# Designing a nanobody against the UPF0147 protein AYL30_000140

The target is AYL30_000140, a UPF0147 protein from TACK group archaea. Its site is a mostly helical surface, and the binder is a 124-residue nanobody.

Target sequence: MSRRKRKIEEYERNIAQAMEILQAISEDTTTPRNIRRAAKNAMDSLQDQSLSHAVRAANAIGILDEISQDPNMPPYTRTRVWNVVSVLENIKD

Starting nanobody: DVQLVESGGGLVQPGGSLRLSCAASGFTSSSRVDSWFRQAPGKEREFIGAIRLSSGRLYYAVSEKGRFTISRDNSKNTLYLQMNSLRPEDTAVYYCAAIVPYPYGGRLYGIDYWGQGTLVTVSS

Backbone model:
């Protein structure tokens, strides 16, 4: 049915938006290395095709929530990380 | 109009406690993250902690672990910062902020809203 297919397409769009922001963070050399690494790890989680969209999102959120407590995260990066979490939290079973 | 108003700052002795409030109005989104920052003279703005309104998820800066507690009264749309065991190094202007996701042109941005700040002075 098209409603289930539209839901999956919505989840894929949300993941694509998250991936774009995370890639920008991972490539920004003004951002501390541990934060860039966390962005890349969250991207890997989102791309794990062996898992459902909800599990991929939950794993990525866990990584991002932990790094959000780093006092050295630049304010503009913190905003972008939190917006990624906002998009991913809508992905549910 | 979106507005954030901090209150509760003042002069306190070392070892004392203080509770800051941030009253929010004009927001319509539950995707918001409400947060506390501070800025001491001559220093960059420093993250203290935050709460995600959708889930109640709390974030704390590791350096402030155990002394500061963030809470929220949803019925009053008010964010709190409880500060204990205050030290002279905690002297700063304390700001609340709200971060709202803003999708535009197929991309996701964020909008930061800031209060005017409330001064906390920790001195004998």
């Amino acid at each position: 049915m098209s409603r289930r297919k539209r839901k999956i397409e919505e989840y894929e769009r949300n993941i694509a938006q998250a991936m774009e922001i995370l890639q920008a963070i991972s490539e920004d050399t003004t951002t501390p290395r541990n934060i860039r690494r966390a962005a890349k790890n969250a991207m890997d989680s989102l791309q794990d095709q062996s898992l459902s969209h909800a599990v991929r999102a939950a794993n990525a959120i866990g990584i991002l929530d932990e790094i959000s407590q780093d006092p050295n995260m630049p304010p503009y990066t913190r905003t972008r990380v939190w917006n990624v979490v906002s998009v991913l939290e809508n992905i549910k079973d | 109009d979106v507005q954030l108003v901090e209150s509760g700052g003042g002069l306190v002795q070392p070892g004392g406690s203080l509770r800051l409030s941030c009253a929010a109005s004009g927001f319509t989104s539950s995707s918001r993250v409400d947060s506390w920052f501070r800025q001491a003279p001559g220093k960059e703005r420093e993250f203290i902690g935050a709460i995600r309104l959708s889930s109640g998820r709390l974030y704390y800066a590791v350096s402030e672990k155990g002394r500061f507690t963030i809470s929220r009264d949803n019925s009053k749309n008010t964010l709190y910062l409880q500060m204990n065991s205050l030290r002279p190094e905690d002297t700063a202007v304390y700001y609340c902020a709200a971060i709202v996701p803003y999708p535009y042109g197929g991309r996701l941005y964020g909008i930061d809203y800031w209060g005017q700040g409330t001064l906390v002075t920790v001195s004998s």

Numbering runs sequentially along each chain, without an antibody scheme. The target's site includes Q17 to I21, D65 to P71, and a helix carrying T79, W82, N83, S86 and E89. Every structure and outcome here is computed, and none has been measured. Each variant is compared with the parent sequence, the best design up to that point.

## CDR3 beside target N83

Q: Does I99H do anything to binding at all?

A: Yes, it is predicted to strengthen it. In CDR3, isoleucine rests against target T79 and W82. Histidine keeps both contacts and adds a hydrogen bond to target N83, which probably explains the gain, although binder R52 loses its bond to target S86. I99H is carried forward.

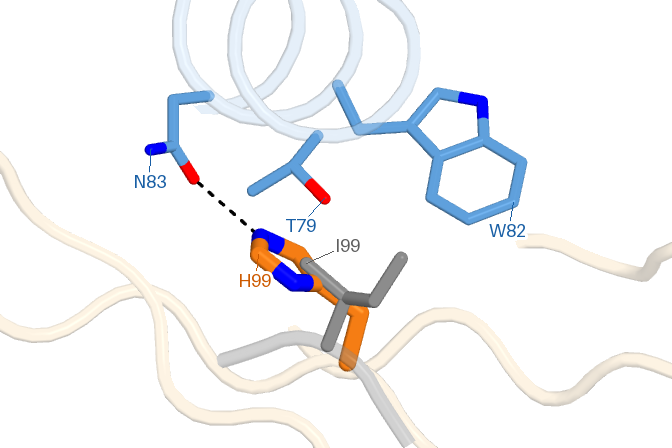
I99H beside target T79, W82 and N83, with the old side chain gray, the new one orange and target residues blue. The close-ups each come from a single predicted structure, whose polar contacts are dashed; some don't hold up in repeat predictions, and the text doesn't count them.

Q: How would L108T+Y109H affect complex formation?

A: Complex formation is predicted to be disfavoured. In CDR3, L108 lies against target N83 and V87, whereas threonine touches target I21 and makes a backbone hydrogen bond to N83. Binder H109 keeps a backbone bond to N83 and adds contacts with target Y76 and R80. Losing the nonpolar contact with V87 may outweigh these additions, but neither substitution is tested alone.

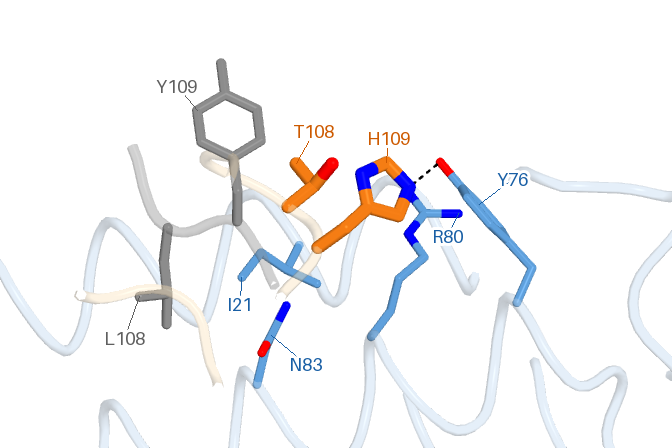
L108T+Y109H near target I21, Y76, R80 and N83, with the old binder laid onto the new pose.

## CDR2 and the neighbouring loops

Q: Does the R52G+R107Y variant hold on to the target more tightly?

A: Seemingly not; its predicted grip loosens greatly. In the parent sequence, R52 of CDR2 hydrogen-bonds to the backbone of target W82 and leans on V85, while R107 of CDR3 only grazes target E20. The variant cannot be placed reliably, so its contacts are unknown and the blame cannot be divided.

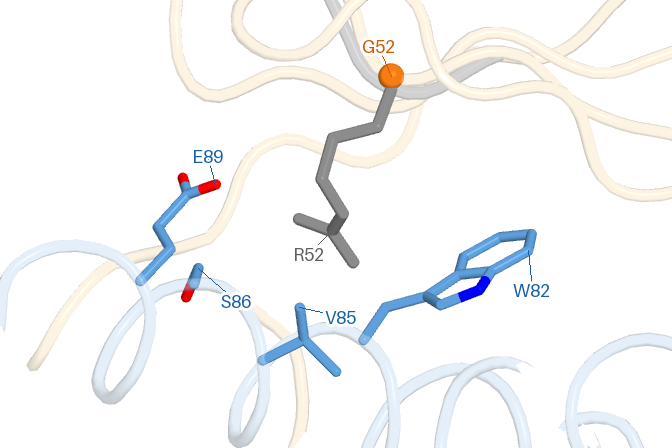
R52G near target W82, V85, S86 and E89, with the variant laid onto the earlier design's pose.

Q: Is R52K expected to increase affinity?

A: No; a large decrease is expected, and no dependable binding arrangement emerges. Lysine keeps the positive charge but lacks arginine's flat group of several hydrogen-bond donors. Charge alone therefore seems insufficient beside target W82 and V85.

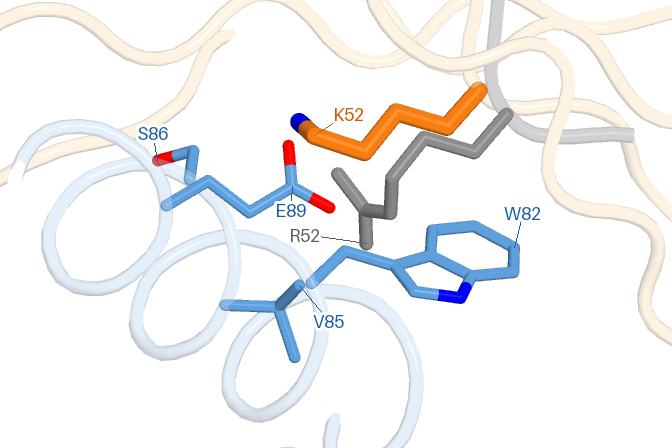
R52K beside target W82, V85, S86 and E89.

Q: If you tried Y59G+G110R, what outcome would you anticipate?

A: A steep decline in predicted binding. Y59 in CDR2 hydrogen-bonds to target D65 and lies across D65, S68 and Q69, while G110 in CDR3 brushes target N83. Removing the ring or crowding position 110 could each do harm, but the variant's placement is too uncertain to tell.

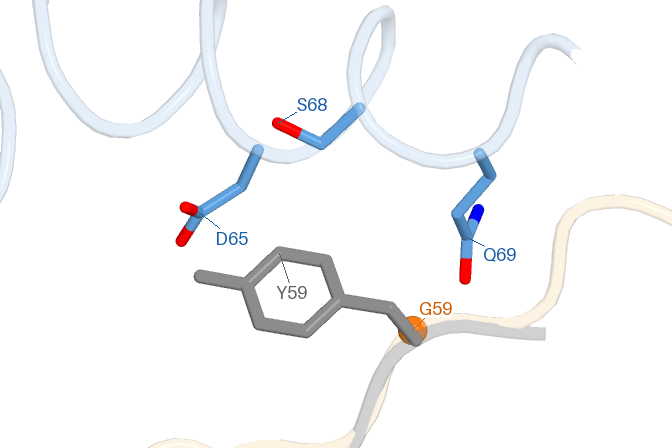
Y59G near target D65, S68 and Q69, with the variant laid onto the earlier design's pose.

Q: Does P103Y make any difference to binding?

A: Yes, modelled binding strengthens. Neither residue at this CDR3 position touches the target consistently. Elsewhere, binder R52 regains its hydrogen bond to target S86, and binder Y109 loses its backbone bond to target N83. The contacts do not clearly explain the gain, though replacing proline may let the loop settle differently. P103Y joins I99H in the parent sequence.

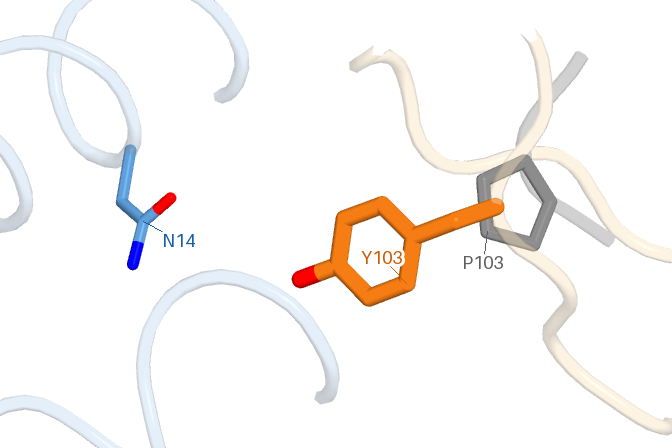
P103Y shown with target N14.

Q: What would R52V do to complex formation?

A: Complex formation is predicted to be strongly disfavoured, with no trustworthy fit to the target. Arginine here hydrogen-bonds to both target S86 and the W82 backbone. Valine's short, nonpolar side chain can supply neither bond, a likely reason for the loss.

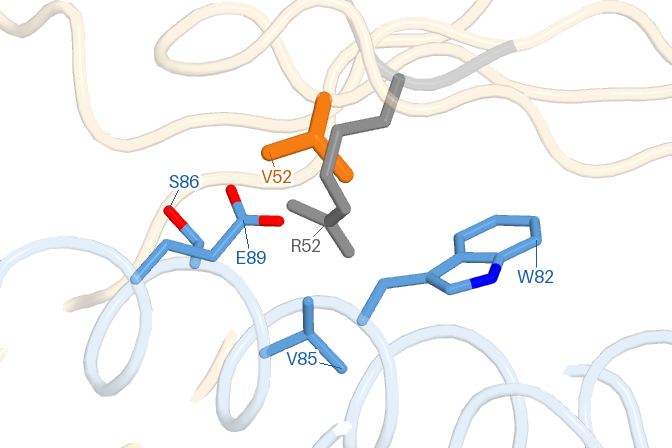
R52V beside target W82, V85, S86 and E89.

Q: Does the L58V+P101L variant grip the target more tightly?

A: Seemingly not; its computed hold is much looser. In CDR2, position 58 gives up a faint contact with target Q69. In CDR3, L101 keeps proline's contact with target S86 and also reaches N83. Binder Y60 loses its backbone hydrogen bond to Q69, which may matter, but either substitution could be responsible.

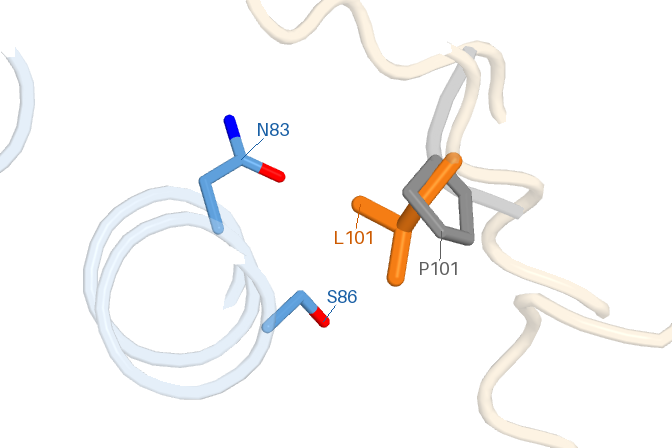
P101L beside target N83 and S86.

Q: Is V33Y+R52D expected to raise affinity?

A: No; a large drop is expected, and the binder finds no convincing position. V33 in CDR1 sits against target W82, where tyrosine may be too bulky. Aspartate at binder position 52 would shorten the side chain and put negative charge near target E89. Both explanations are plausible, and this pair cannot separate them.

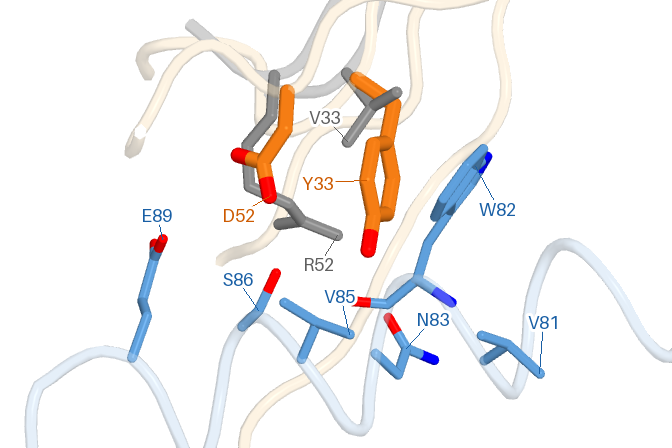
V33Y+R52D near target W82, V85, S86 and E89, with the variant laid onto the earlier design's pose.

Q: What would you anticipate for binding with R107H?

A: A predicted decline. R107 in CDR3 now forms a salt bridge with target E20, whereas the shorter, mostly uncharged histidine makes no lasting contact. Binder D112 also loses its hydrogen bond to target T79. A new contact between binder V62 and target P71 apparently does not compensate.

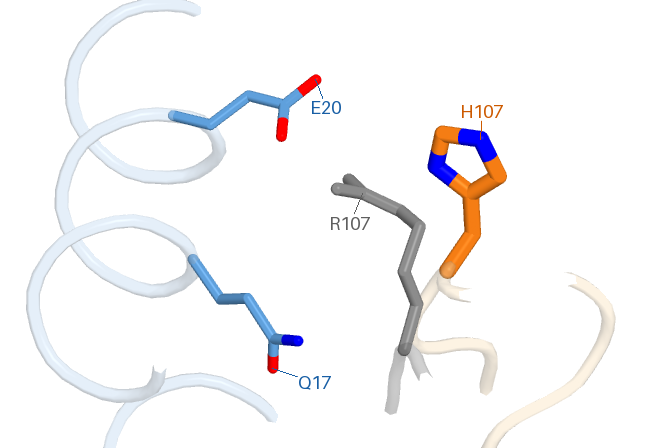
R107H beside target Q17 and E20.

Q: Does R52Q change binding at all?

A: Yes, it is predicted to weaken it greatly, leaving no reliable model of the complex. Glutamine can donate hydrogen bonds but is neutral and shorter than arginine. Together with lysine and valine, it suggests that target W82, V85 and S86 call for arginine's combination of reach, shape and charge.

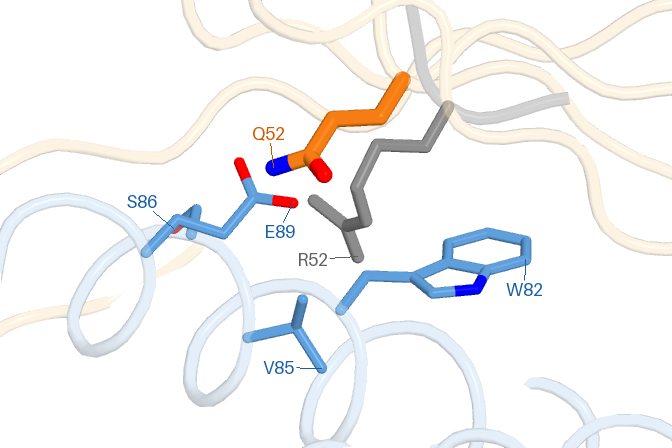
R52Q beside target W82, V85, S86 and E89.

## CDR3 and CDR1 along the target helices

Q: How would H99S affect complex formation?

A: Complex formation is predicted to be heavily disfavoured. Serine hardly reaches target T79 and W82, and the hydrogen bond to N83 disappears. Binder L108 and D112 gain contacts with target I21 and T79 respectively, but these seem a poor replacement for the histidine ring.

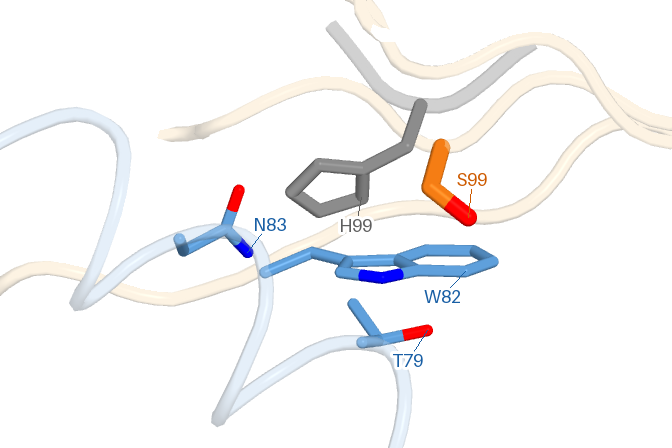
H99S beside target T79, W82 and N83.

Q: Does the P101N variant hold the target more tightly?

A: Seemingly not; its predicted grip stays similar. Proline rests on target S86, while asparagine hydrogen-bonds to N83 and S86, and binder R52 gains a salt bridge with target E89. The new bonds may only repay the cost of shedding water and losing proline's rigidity. The substitution is not kept.

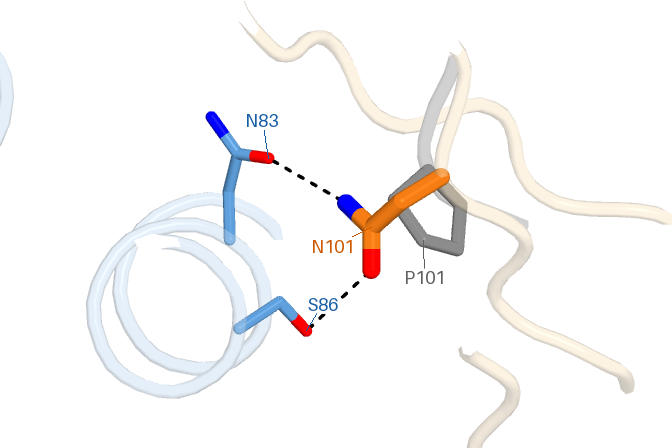
P101N beside target N83 and S86.

Q: Is H99I+G106M expected to increase affinity?

A: No; a large decrease is expected. Isoleucine still touches target T79 and W82 but loses the bond to N83. Binder M106 gains a backbone hydrogen bond to target Q17, while binder D112 loses its bond to T79. The earlier I99H result suggests that reversing it contributes, though methionine's share is unknown.

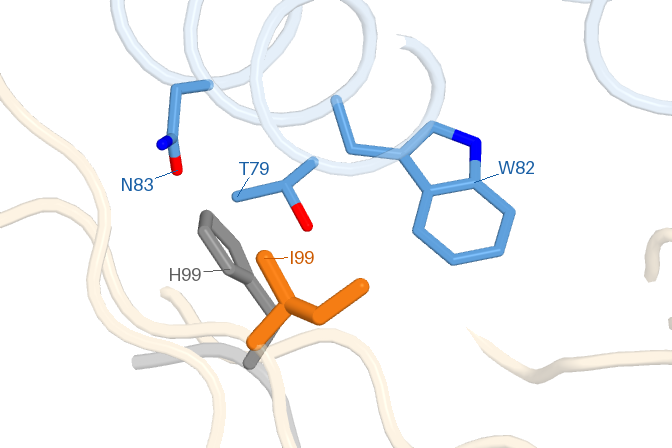
H99I beside target T79, W82 and N83.

Q: If you tried H99F, what would you anticipate?

A: A sharp decline in computed binding. Phenylalanine touches target T79, W82 and N83, but its ring cannot make histidine's hydrogen bond. This position appears to need a polar partner for N83 as well as enough bulk to fill the space.

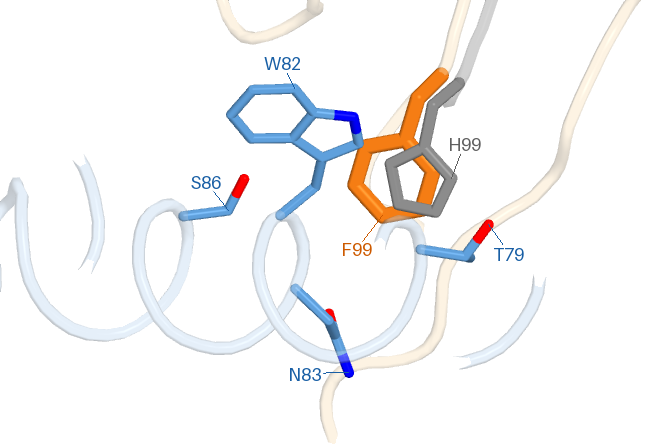
H99F beside target T79, W82, N83 and S86.

Q: Does G110H do anything to binding?

A: Yes, it is predicted to weaken it severely. Glycine skims target N83, whereas histidine presses against T79. Binder D112 loses its hydrogen bond to T79, and binder Y59 loses contact with target W82, suggesting that added bulk here unsettles the wider interface.

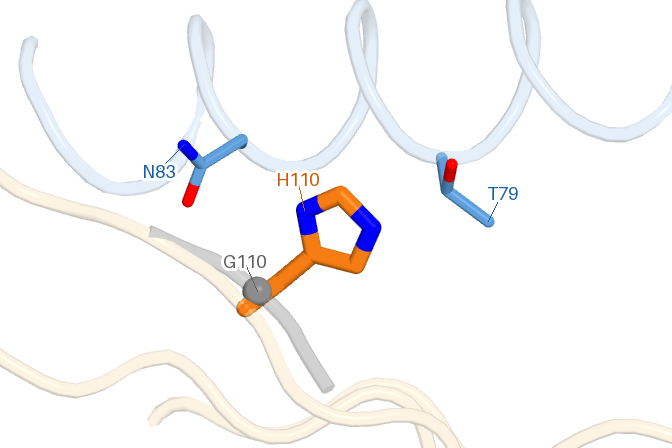
G110H beside target T79 and N83.

Q: What would S31G+L108I do to complex formation?

A: Complex formation is predicted to be favoured. In CDR1, serine lightly touches target S86, and glycine lightly touches S86 and E89. In CDR3, isoleucine keeps leucine's backbone hydrogen bond to target Q17 and its contacts with N83 and V87, while trading packing against S86 for Q17. Its branching may fit better, but glycine could also contribute. Both substitutions are kept.

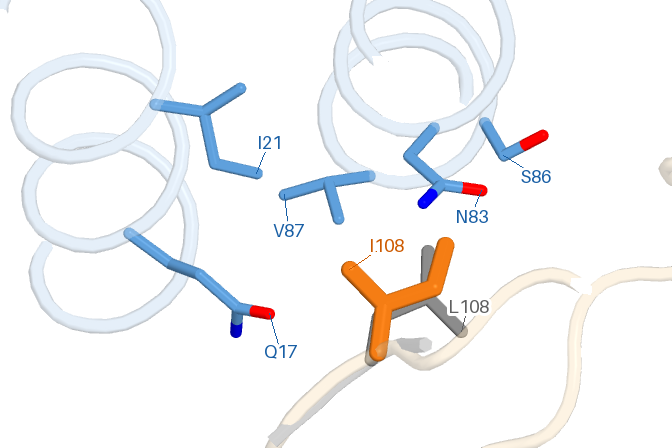
L108I beside target Q17, I21, N83, S86 and V87.

## The whole interface

The best design carries S31G+I99H+P103Y+L108I. It is predicted to bind far better than the starting nanobody, and its interface is modelled with confidence.

Final sequence: DVQLVESGGGLVQPGGSLRLSCAASGFTSSGRVDSWFRQAPGKEREFIGAIRLSSGRLYYAVSEKGRFTISRDNSKNTLYLQMNSLRPEDTAVYYCAAHVPYYYGGRIYGIDYWGQGTLVTVSS

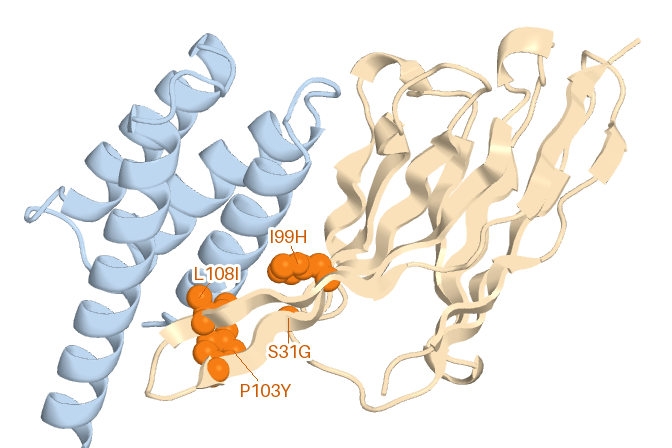
The final complex, with the target pale blue, the binder pale orange and side chains that differ from the start as orange spheres.

The predictions favour two anchors on the helix bearing target W82. Arginine at binder position 52 reaches target W82, V85, S86 and E89, and every variant replacing it fares far worse. Histidine at binder position 99 covers target T79 and W82 while hydrogen-bonding to N83, a combination that isoleucine, serine and phenylalanine lack.

Around them, the favoured design pairs binder R107 with target E20, sets nonpolar I108 against target Q17, N83 and V87, and bonds binder D112 to target T79. It keeps the small binder residues V33 and A50 against target W82, and binder R57, Y59 and the backbone of Y60 and V62 along target D65 to Q69, though none of these is tested alone. Tyrosine is preferred to proline at binder position 103 despite making no steady contact.

The predictions argue against replacing either anchor, even with a similar residue, giving up the salt bridge to target E20, or putting a bulky side chain at binder position 110. Extra hydrogen bonds alone do not ensure a predicted gain.